# Tuning an antibody Fv against a copper chaperone

The target, a copper chaperone from Actinomycetota: MRERVLHLKGASDMALKNYTVEGMTCAHCVASVTEEVSEVNGVSAVDVTLESGNVAVSGEGFSDAEIQAAVEEAGYKIVAS

The starting antibody Fv: VH: QVQLVQSGAEVKKPGSSVKVSCKASGGSLNKSLVSWVRQAPGQGLEWMGWILAVQDWINYAQKFQGRVIITADESSNTAYMELNSLKSEDTAVYYCAKDGKLKRRGGGGRSDRVIDIWGQGTMVTVSS VL: DIVLTQTPLSLPVSLGDQASISCRSSQSLLDHNGENDLHWYLQKPGQSPKLLIYKASNRLSGVPDRFSGSGSGTDFTLKISRVEAEDLGVYFCSQDFHSEPITFGAGTKLELK

In silico complex, binder last:
């Protein structure tokens, strides 16, 4: 009877985190960050906004440290906010 | 290892449209920045626009804004460029090109992305 | 748009000569990471452009050591220490600094005397 509620609980375990990334100045930069962050285990979606430097990461089980490492692999830095 | 294969040459009349395809093998186009560049006979290279399909992000050179449509189909791993309202000045070889991850000699760890992989080109001839 | 001016437009050589090709940018190509967003391509007759040097001075894997790139900001040079027959063709500089549009120099034709 409450099975629909339990299915929604599983969906609510998904996380959305926003990071501000410094140094992205071009479309190649966006492609690099998207690729590296997408390869982190647990990441399901990456949305990059070049003008603000915002990187929105959706998924489950990824850490800030893993996202930071991926951004640094792409050649950029996460700034403290 | 990534290869880009384009559709065959086309002959078009003024006022018509052309749609060129660019199929990738050995890697996905979805997360690659794909550009379209043309070269009129005996002339230099002219950038037309790019697509980053994973972000639904498309940008066109101002000269082509309103005439060009750049798209990608993830399931077929193919990018497309459509140029409308063709004129004789549009006679050119049309290239698709993608960025590639490049590593520097001697390490350093960081990868650069630069247009590296080009399709073979598609000749489009516009004549009456 | 960022204008890239190549000189010379035609460079006649004998095999074994040194060759030097200049690319001047209408504005600095030094990005926020301290890299120069200037790249060199070779296009042989009937072929697509091929990347030789990226970020001003980095040779692509497989490019012979006789090719070298230098320069910073607005002034860039491609040098070939000993021209071989396979080096003949048209050389383009290109920039992808910041945003769009990407632009190319007009080309330098390296050809036999």

The site centres on the target helix from Ala27 to Glu39. Flanking it are a loop carrying Thr25 and Cys26, a strand from Ser44 to Val48, and a second helix whose end, around Glu73, leads into Gly75 and Tyr76.

Numbering is sequential along each chain. Antibody residues are always marked heavy or light, and all others are the target's. Every structure and effect here comes from prediction, with nothing measured. Each trial modifies the incumbent, the best design so far.

## Trial 1: heavy 113

With tyrosine in place of heavy Arg113, in CDR-H3, the variant is expected to bind on par with the incumbent.

The arginine packs against His28, Ala31 and Ser32, hydrogen-bonds to Ser32 and forms a salt bridge with Glu35. Tyrosine gives up that bridge, lies against Ser32, Glu35 and Glu36, and hydrogen-bonds to Glu36 and, through its backbone, His28. The exchange looks even, and arginine stays.

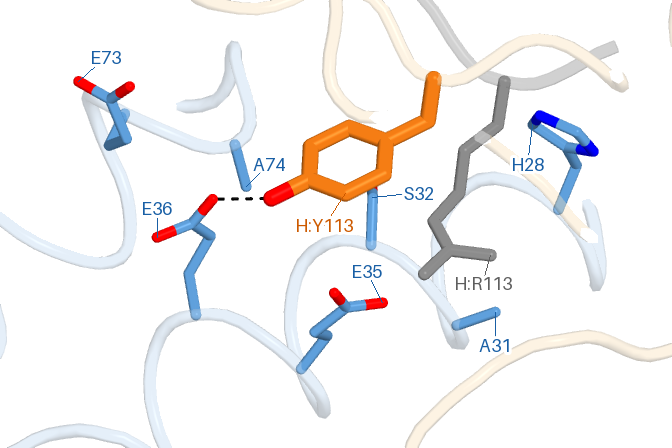
Tyrosine in place of heavy Arg113 near Ser32, Glu35 and Glu36, with the old side chain gray, the new one orange and target residues blue. In every panel, a dashed line is a polar contact in that particular model; the description keeps to bonds found in a majority of the models.

## Trial 2: heavy 113

Histidine in place of heavy Arg113 is predicted to give an equally effective binder.

The imidazole hydrogen-bonds to Ser32 and Glu35, while heavy Lys101 and Lys103 gain salt bridges to Glu39 and Glu73. These may offset the lost arginine bridge. The incumbent stands.

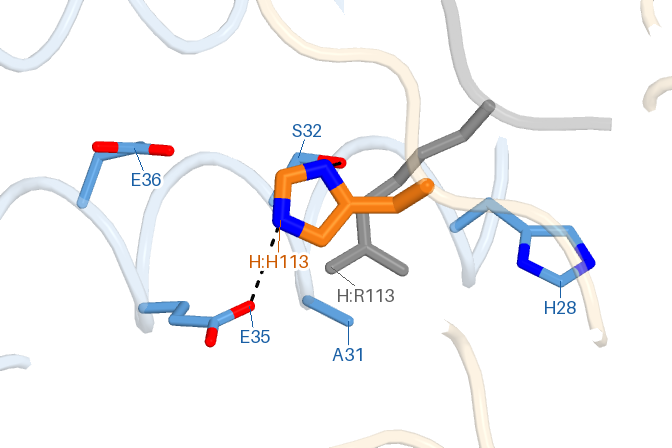
Histidine in place of heavy Arg113, with Ser32 and Glu35.

## Trial 3: heavy 52 and 113

As for isoleucine in place of heavy Leu52 (CDR-H2) plus glutamate in place of heavy Arg113, the modelled binder ends up binding about as well as before.

Isoleucine keeps the packing on Val30 and Ala31 and adds Ala27. Glutamate still hydrogen-bonds to Ser32 but puts a negative charge near Glu35. New contacts, including a bridge from heavy Lys103 to Glu73, may mask that repulsion. Neither substitution is kept.

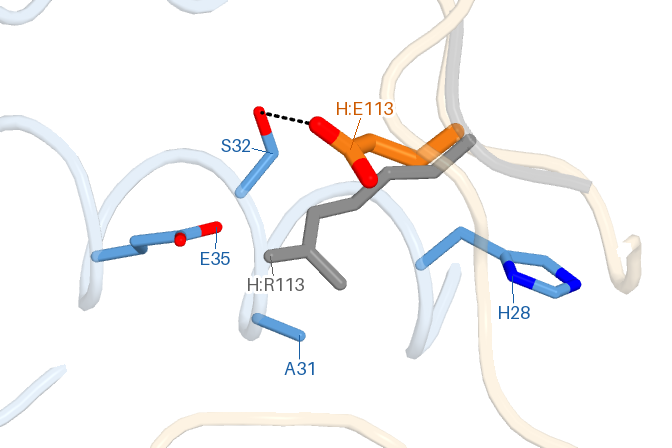
Glutamate in place of heavy Arg113, with Ser32 and Glu35.

## Trial 4: light 99

With asparagine in place of light Ser99, in CDR-L3, the variant is predicted to bind more strongly than the incumbent.

Serine only grazes Thr25, whereas the longer amide also brushes Cys26, Ala27 and Leu50. A closer fit beside the metal-binding loop is plausible, though such faint contacts explain little. Asparagine is carried forward.

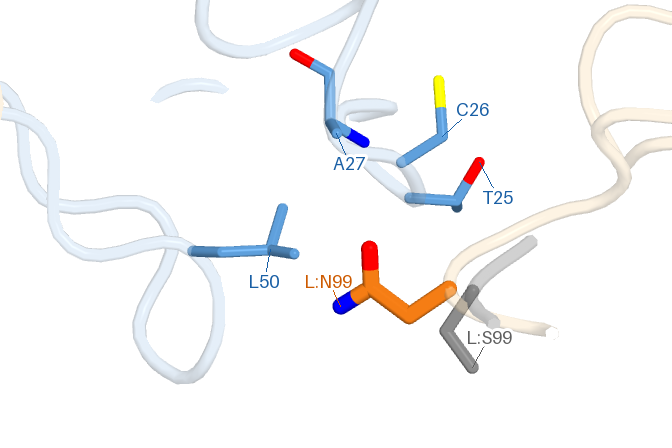
Asparagine in place of light Ser99, with Thr25, Cys26, Ala27 and Leu50.

## Trial 5: heavy 54, 99 and 109

Isoleucine in place of heavy Val54 (CDR-H2), with arginine in place of heavy Asp99 and serine in place of heavy Gly109 (both CDR-H3), makes a stronger predicted binder.

The aspartate hydrogen-bonds to His28, while arginine instead hydrogen-bonds to Ser32 and bridges to Glu35. Packing at heavy 54 moves from Thr34 to Ala45, and the serine skims Glu73. Heavy Leu33 trades Ala27 and His28 for Ala31 and a backbone hydrogen bond to Glu35, suggesting a shifted pose.

A positive charge should suit this acidic helix, but the individual contributions cannot be separated. All three substitutions are kept.

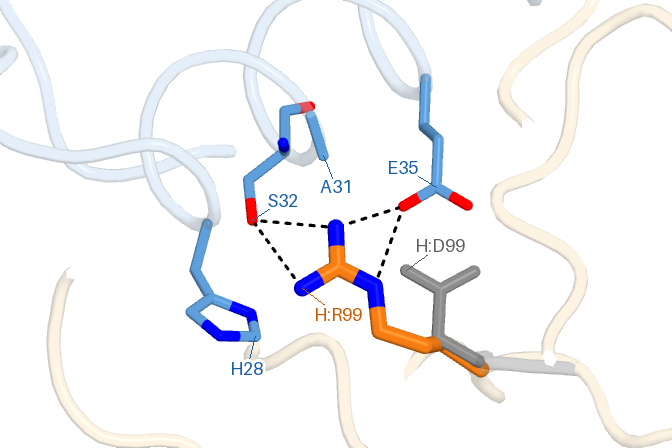
Arginine in place of heavy Asp99 near His28, Ser32 and Glu35, with the old binder laid onto the new pose.

## Trial 6: heavy 33

As for histidine in place of heavy Leu33, in CDR-H1, the binder is expected to end up binding worse.

The backbone bond to Glu35 survives, but packing on Ala31 goes, and heavy Trp50 loses Ala27 and His28. A polar ring probably fits this nonpolar spot less well, despite a new backbone bond from light Glu100 to His28. Leucine stays.

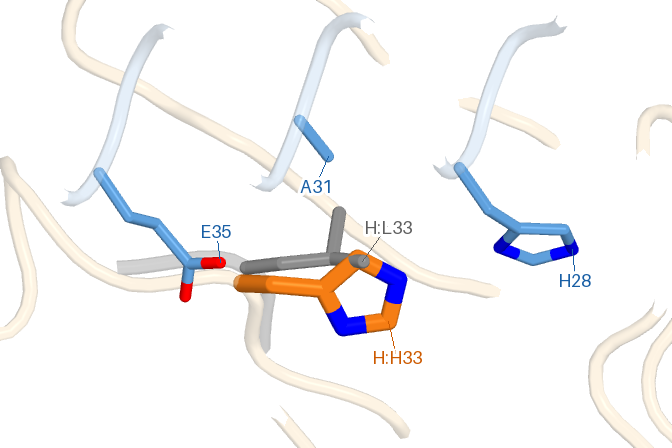
Histidine in place of heavy Leu33, with His28, Ala31 and Glu35.

## Trial 7: heavy 111

With alanine in place of heavy Ser111, in CDR-H3, the variant's computed binding matches the incumbent's.

Alanine loses the hydroxyl's hydrogen bond to Glu73 but retains the packing and the backbone-to-backbone bond with that residue. The hydroxyl therefore seems dispensable, though with no gain, serine remains.

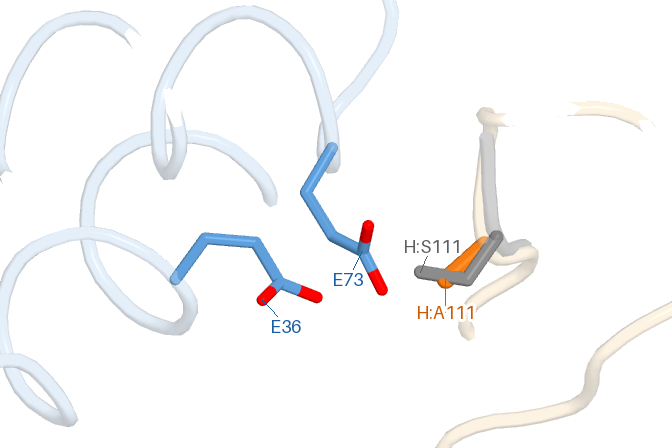
Alanine in place of heavy Ser111, with Glu36 and Glu73.

## Trial 8: heavy 55

Arginine in place of heavy Gln55, in CDR-H2, yields an equally effective binder in the prediction.

Glutamine hydrogen-bonds to Thr34 and the Val48 backbone. Arginine keeps the latter bond and packs on Val30 and Thr34, so either long hydrogen-bond donor apparently serves at the strand's edge. Glutamine stays.

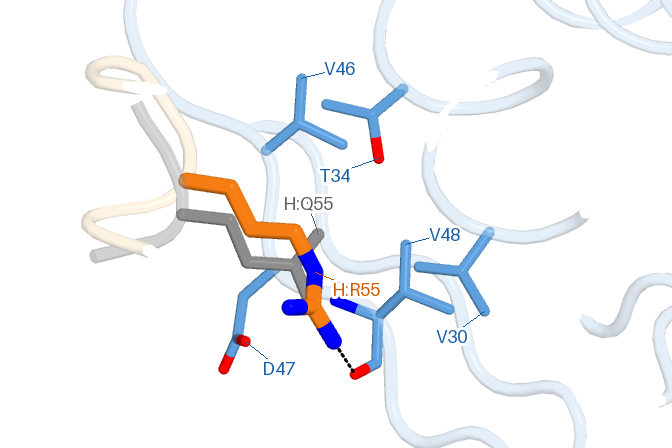
Arginine in place of heavy Gln55, with Val30, Thr34 and Val48.

## Trial 9: heavy 109 and 111

As for isoleucine in place of heavy Ser109 and glycine in place of heavy Ser111, predicted binding ends up worse.

Isoleucine, like serine, hardly reaches Glu73. Glycine retains only the backbone bond to Glu73, losing the side-chain bond and packing. Since alanine is tolerated there, glycine may loosen the loop, but the bulky isoleucine could also be responsible. Both are dropped.

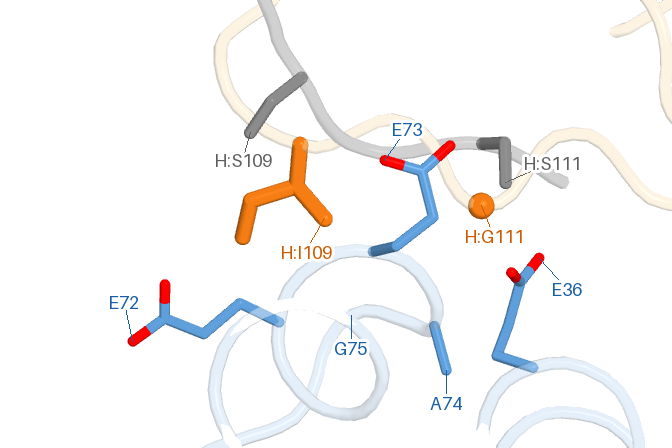
Isoleucine in place of heavy Ser109 and glycine in place of heavy Ser111, near Glu73 and Ala74.

## Trial 10: heavy 52 and 99

With valine in place of heavy Leu52 and proline in place of heavy Arg99, the variant is expected to bind far more weakly.

In the incumbent, leucine covers Ala31 and Thr34 while arginine holds Ser32 and Glu35. The variant cannot be placed reliably on the target, so there are no new contacts to read. Proline removes the charge and may distort CDR-H3, though the shorter valine could contribute. Neither is kept.

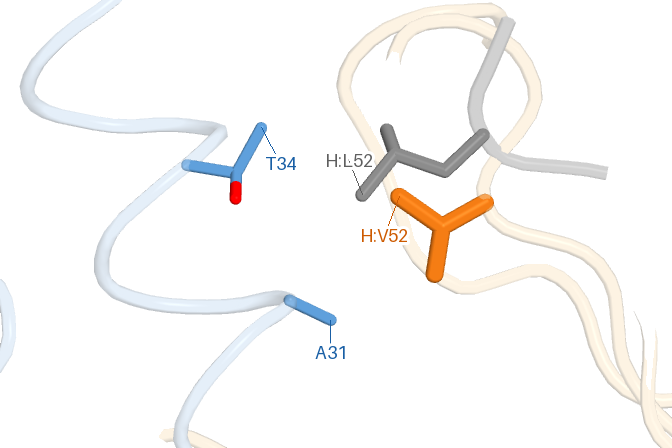
Valine in place of heavy Leu52, with Ala31 and Thr34.

## Trial 11: heavy 113 and light 33

Tyrosine in place of heavy Arg113, together with phenylalanine in place of light Asn33 (CDR-L1), is computed to be a stronger binder.

In this incumbent, the arginine bridges to Glu35, Glu36 and Glu39. Tyrosine instead packs on Ser32, Glu36 and Ala74 and hydrogen-bonds to Glu36 and the Glu73 backbone, spanning both helices. Phenylalanine lies against Gly75 and Tyr76, where asparagine has no lasting contact.

Tyrosine alone is neutral in trial 1, which hints at the phenylalanine, but the background has since changed, so credit stays with the pair. Both are carried forward.

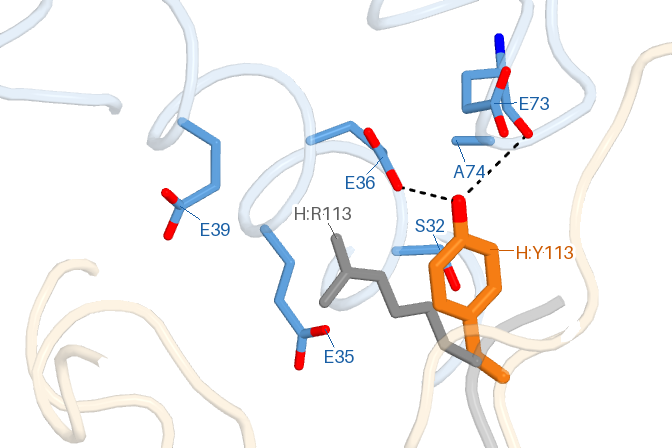
Tyrosine in place of heavy Arg113, with Ser32, Glu35, Glu36, Glu39, Glu73 and Ala74.

## Trial 12: heavy 99 and light 99

As for lysine in place of heavy Arg99 and glutamine in place of light Asn99, the modelled binder ends up binding worse.

Lysine keeps the charge but hydrogen-bonds to His28, abandoning Ser32 and Glu35. The asparagine by now packs on Cys26 and hydrogen-bonds to the Ala27 backbone, and the longer glutamine keeps only the packing. Both swaps are conservative, so exact geometry probably matters at one or both sites. The incumbent stands.

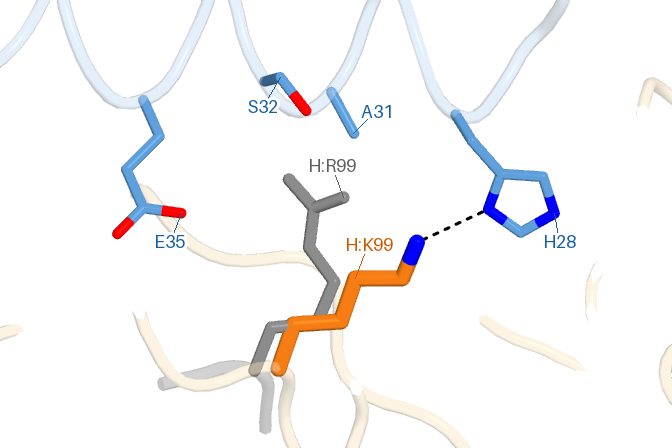
Lysine in place of heavy Arg99, with His28, Ser32 and Glu35.

## Trial 13: heavy 33, light 33 and light 99

With asparagine in place of heavy Leu33, methionine in place of light Phe33 and aspartate in place of light Asn99, the variant shows weaker predicted binding than the incumbent.

Heavy Asn33 still touches Ala31 but loses the backbone bond to Glu35. Methionine keeps Tyr76 but not Gly75, and light His32 loses its hydrogen bond to Tyr76 while gaining Gly23 and Thr25. Aspartate preserves the contacts with Cys26 and Ala27, though it adds negative charge against an acidic target. Any of these could matter, and none is kept.

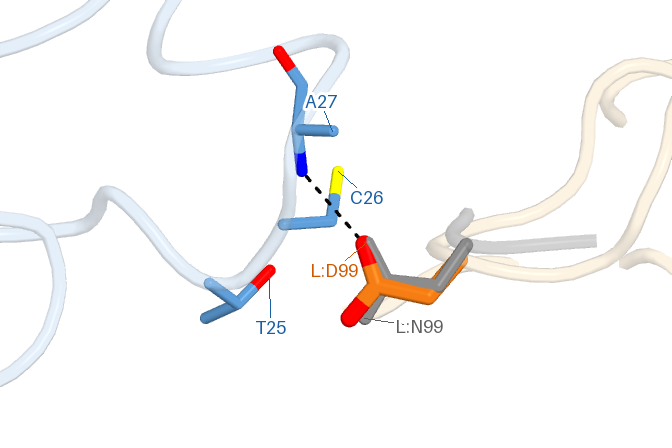
Aspartate in place of light Asn99, with Thr25, Cys26 and Ala27.

## Trial 14: heavy 31, heavy 52 and light 97

Histidine in place of heavy Lys31 (CDR-H1), glutamine in place of heavy Leu52 and leucine in place of light Phe97 (CDR-L3) give a binder predicted to be as effective as the incumbent.

Histidine loses lysine's hydrogen bond to the Ser38 backbone but packs on Ser38 and Glu39. Glutamine keeps Ala31 and Thr34 and adds a bond to the Ala31 backbone. Leucine brushes His28, where phenylalanine has no steady contact. Heavy Gln55 loses its packing on Asp47 and Val48, so gains and losses may cancel. The set is not adopted.

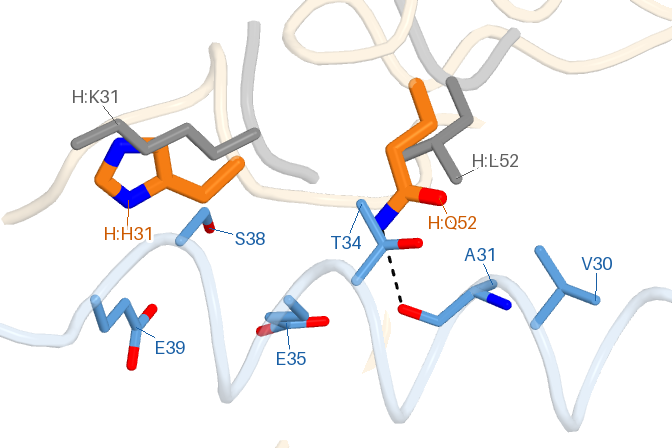
Glutamine in place of heavy Leu52 and histidine in place of heavy Lys31, with Ala31, Thr34, Ser38 and Glu39.

## Trial 15: heavy 31

As for histidine in place of heavy Lys31 alone, the binder is expected to bind about as well as before.

Packing on Ser38 persists without the hydrogen bond to its backbone, suggesting that bond contributes little. Lysine stays.

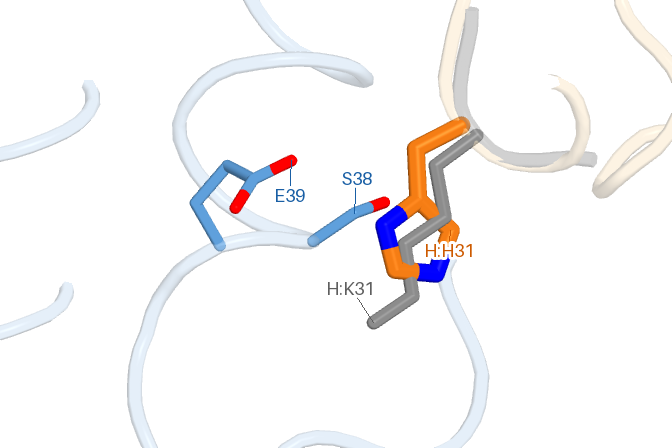
Histidine in place of heavy Lys31, with Ser38 and Glu39.

## What the predictions favor

The best design is the one from trial 11: VH: QVQLVQSGAEVKKPGSSVKVSCKASGGSLNKSLVSWVRQAPGQGLEWMGWILAIQDWINYAQKFQGRVIITADESSNTAYMELNSLKSEDTAVYYCAKRGKLKRRGGGSRSDYVIDIWGQGTMVTVSS VL: DIVLTQTPLSLPVSLGDQASISCRSSQSLLDHFGENDLHWYLQKPGQSPKLLIYKASNRLSGVPDRFSGSGSGTDFTLKISRVEAEDLGVYFCSQDFHNEPITFGAGTKLELK

It carries heavy Ile54, Arg99, Ser109 and Tyr113, plus light Phe33 and Asn99. Its predicted binding is far better than the starting design's, with moderate confidence in the modelled interface.

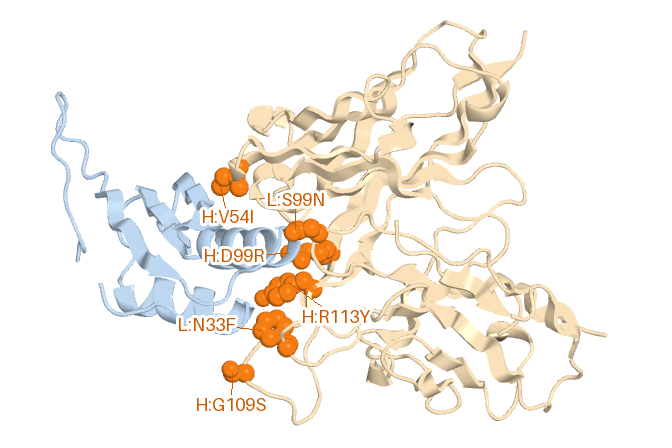
The final complex, with the target pale blue, the binder pale orange and side chains that differ from the start as orange spheres.

Along the main helix, the predictions favor nonpolar cover for Ala27, His28 and Ala31, supplied by heavy Trp50, Trp57, Leu33 and Leu52. The acidic face pairs with positive side chains: heavy Arg99 at Glu35, heavy Lys101 at Glu36 and Glu73, and heavy Lys103 at Glu73. Heavy 113 needs no charge, and tyrosine there reaches both helices.

At the edges, they favor an aromatic ring at light 33 against Gly75 and Tyr76, a short amide at light 99 beside Cys26 and Ala27, and a long donor at heavy 55 for the Val48 backbone. Heavy 31 accepts lysine or histidine, and heavy 111 serine or alanine.

The clearest thing to avoid is histidine at heavy 33. Proline or lysine at heavy 99, glycine at heavy 111, and departures from light Phe33 or Asn99 also look risky, although each is tested only alongside other substitutions.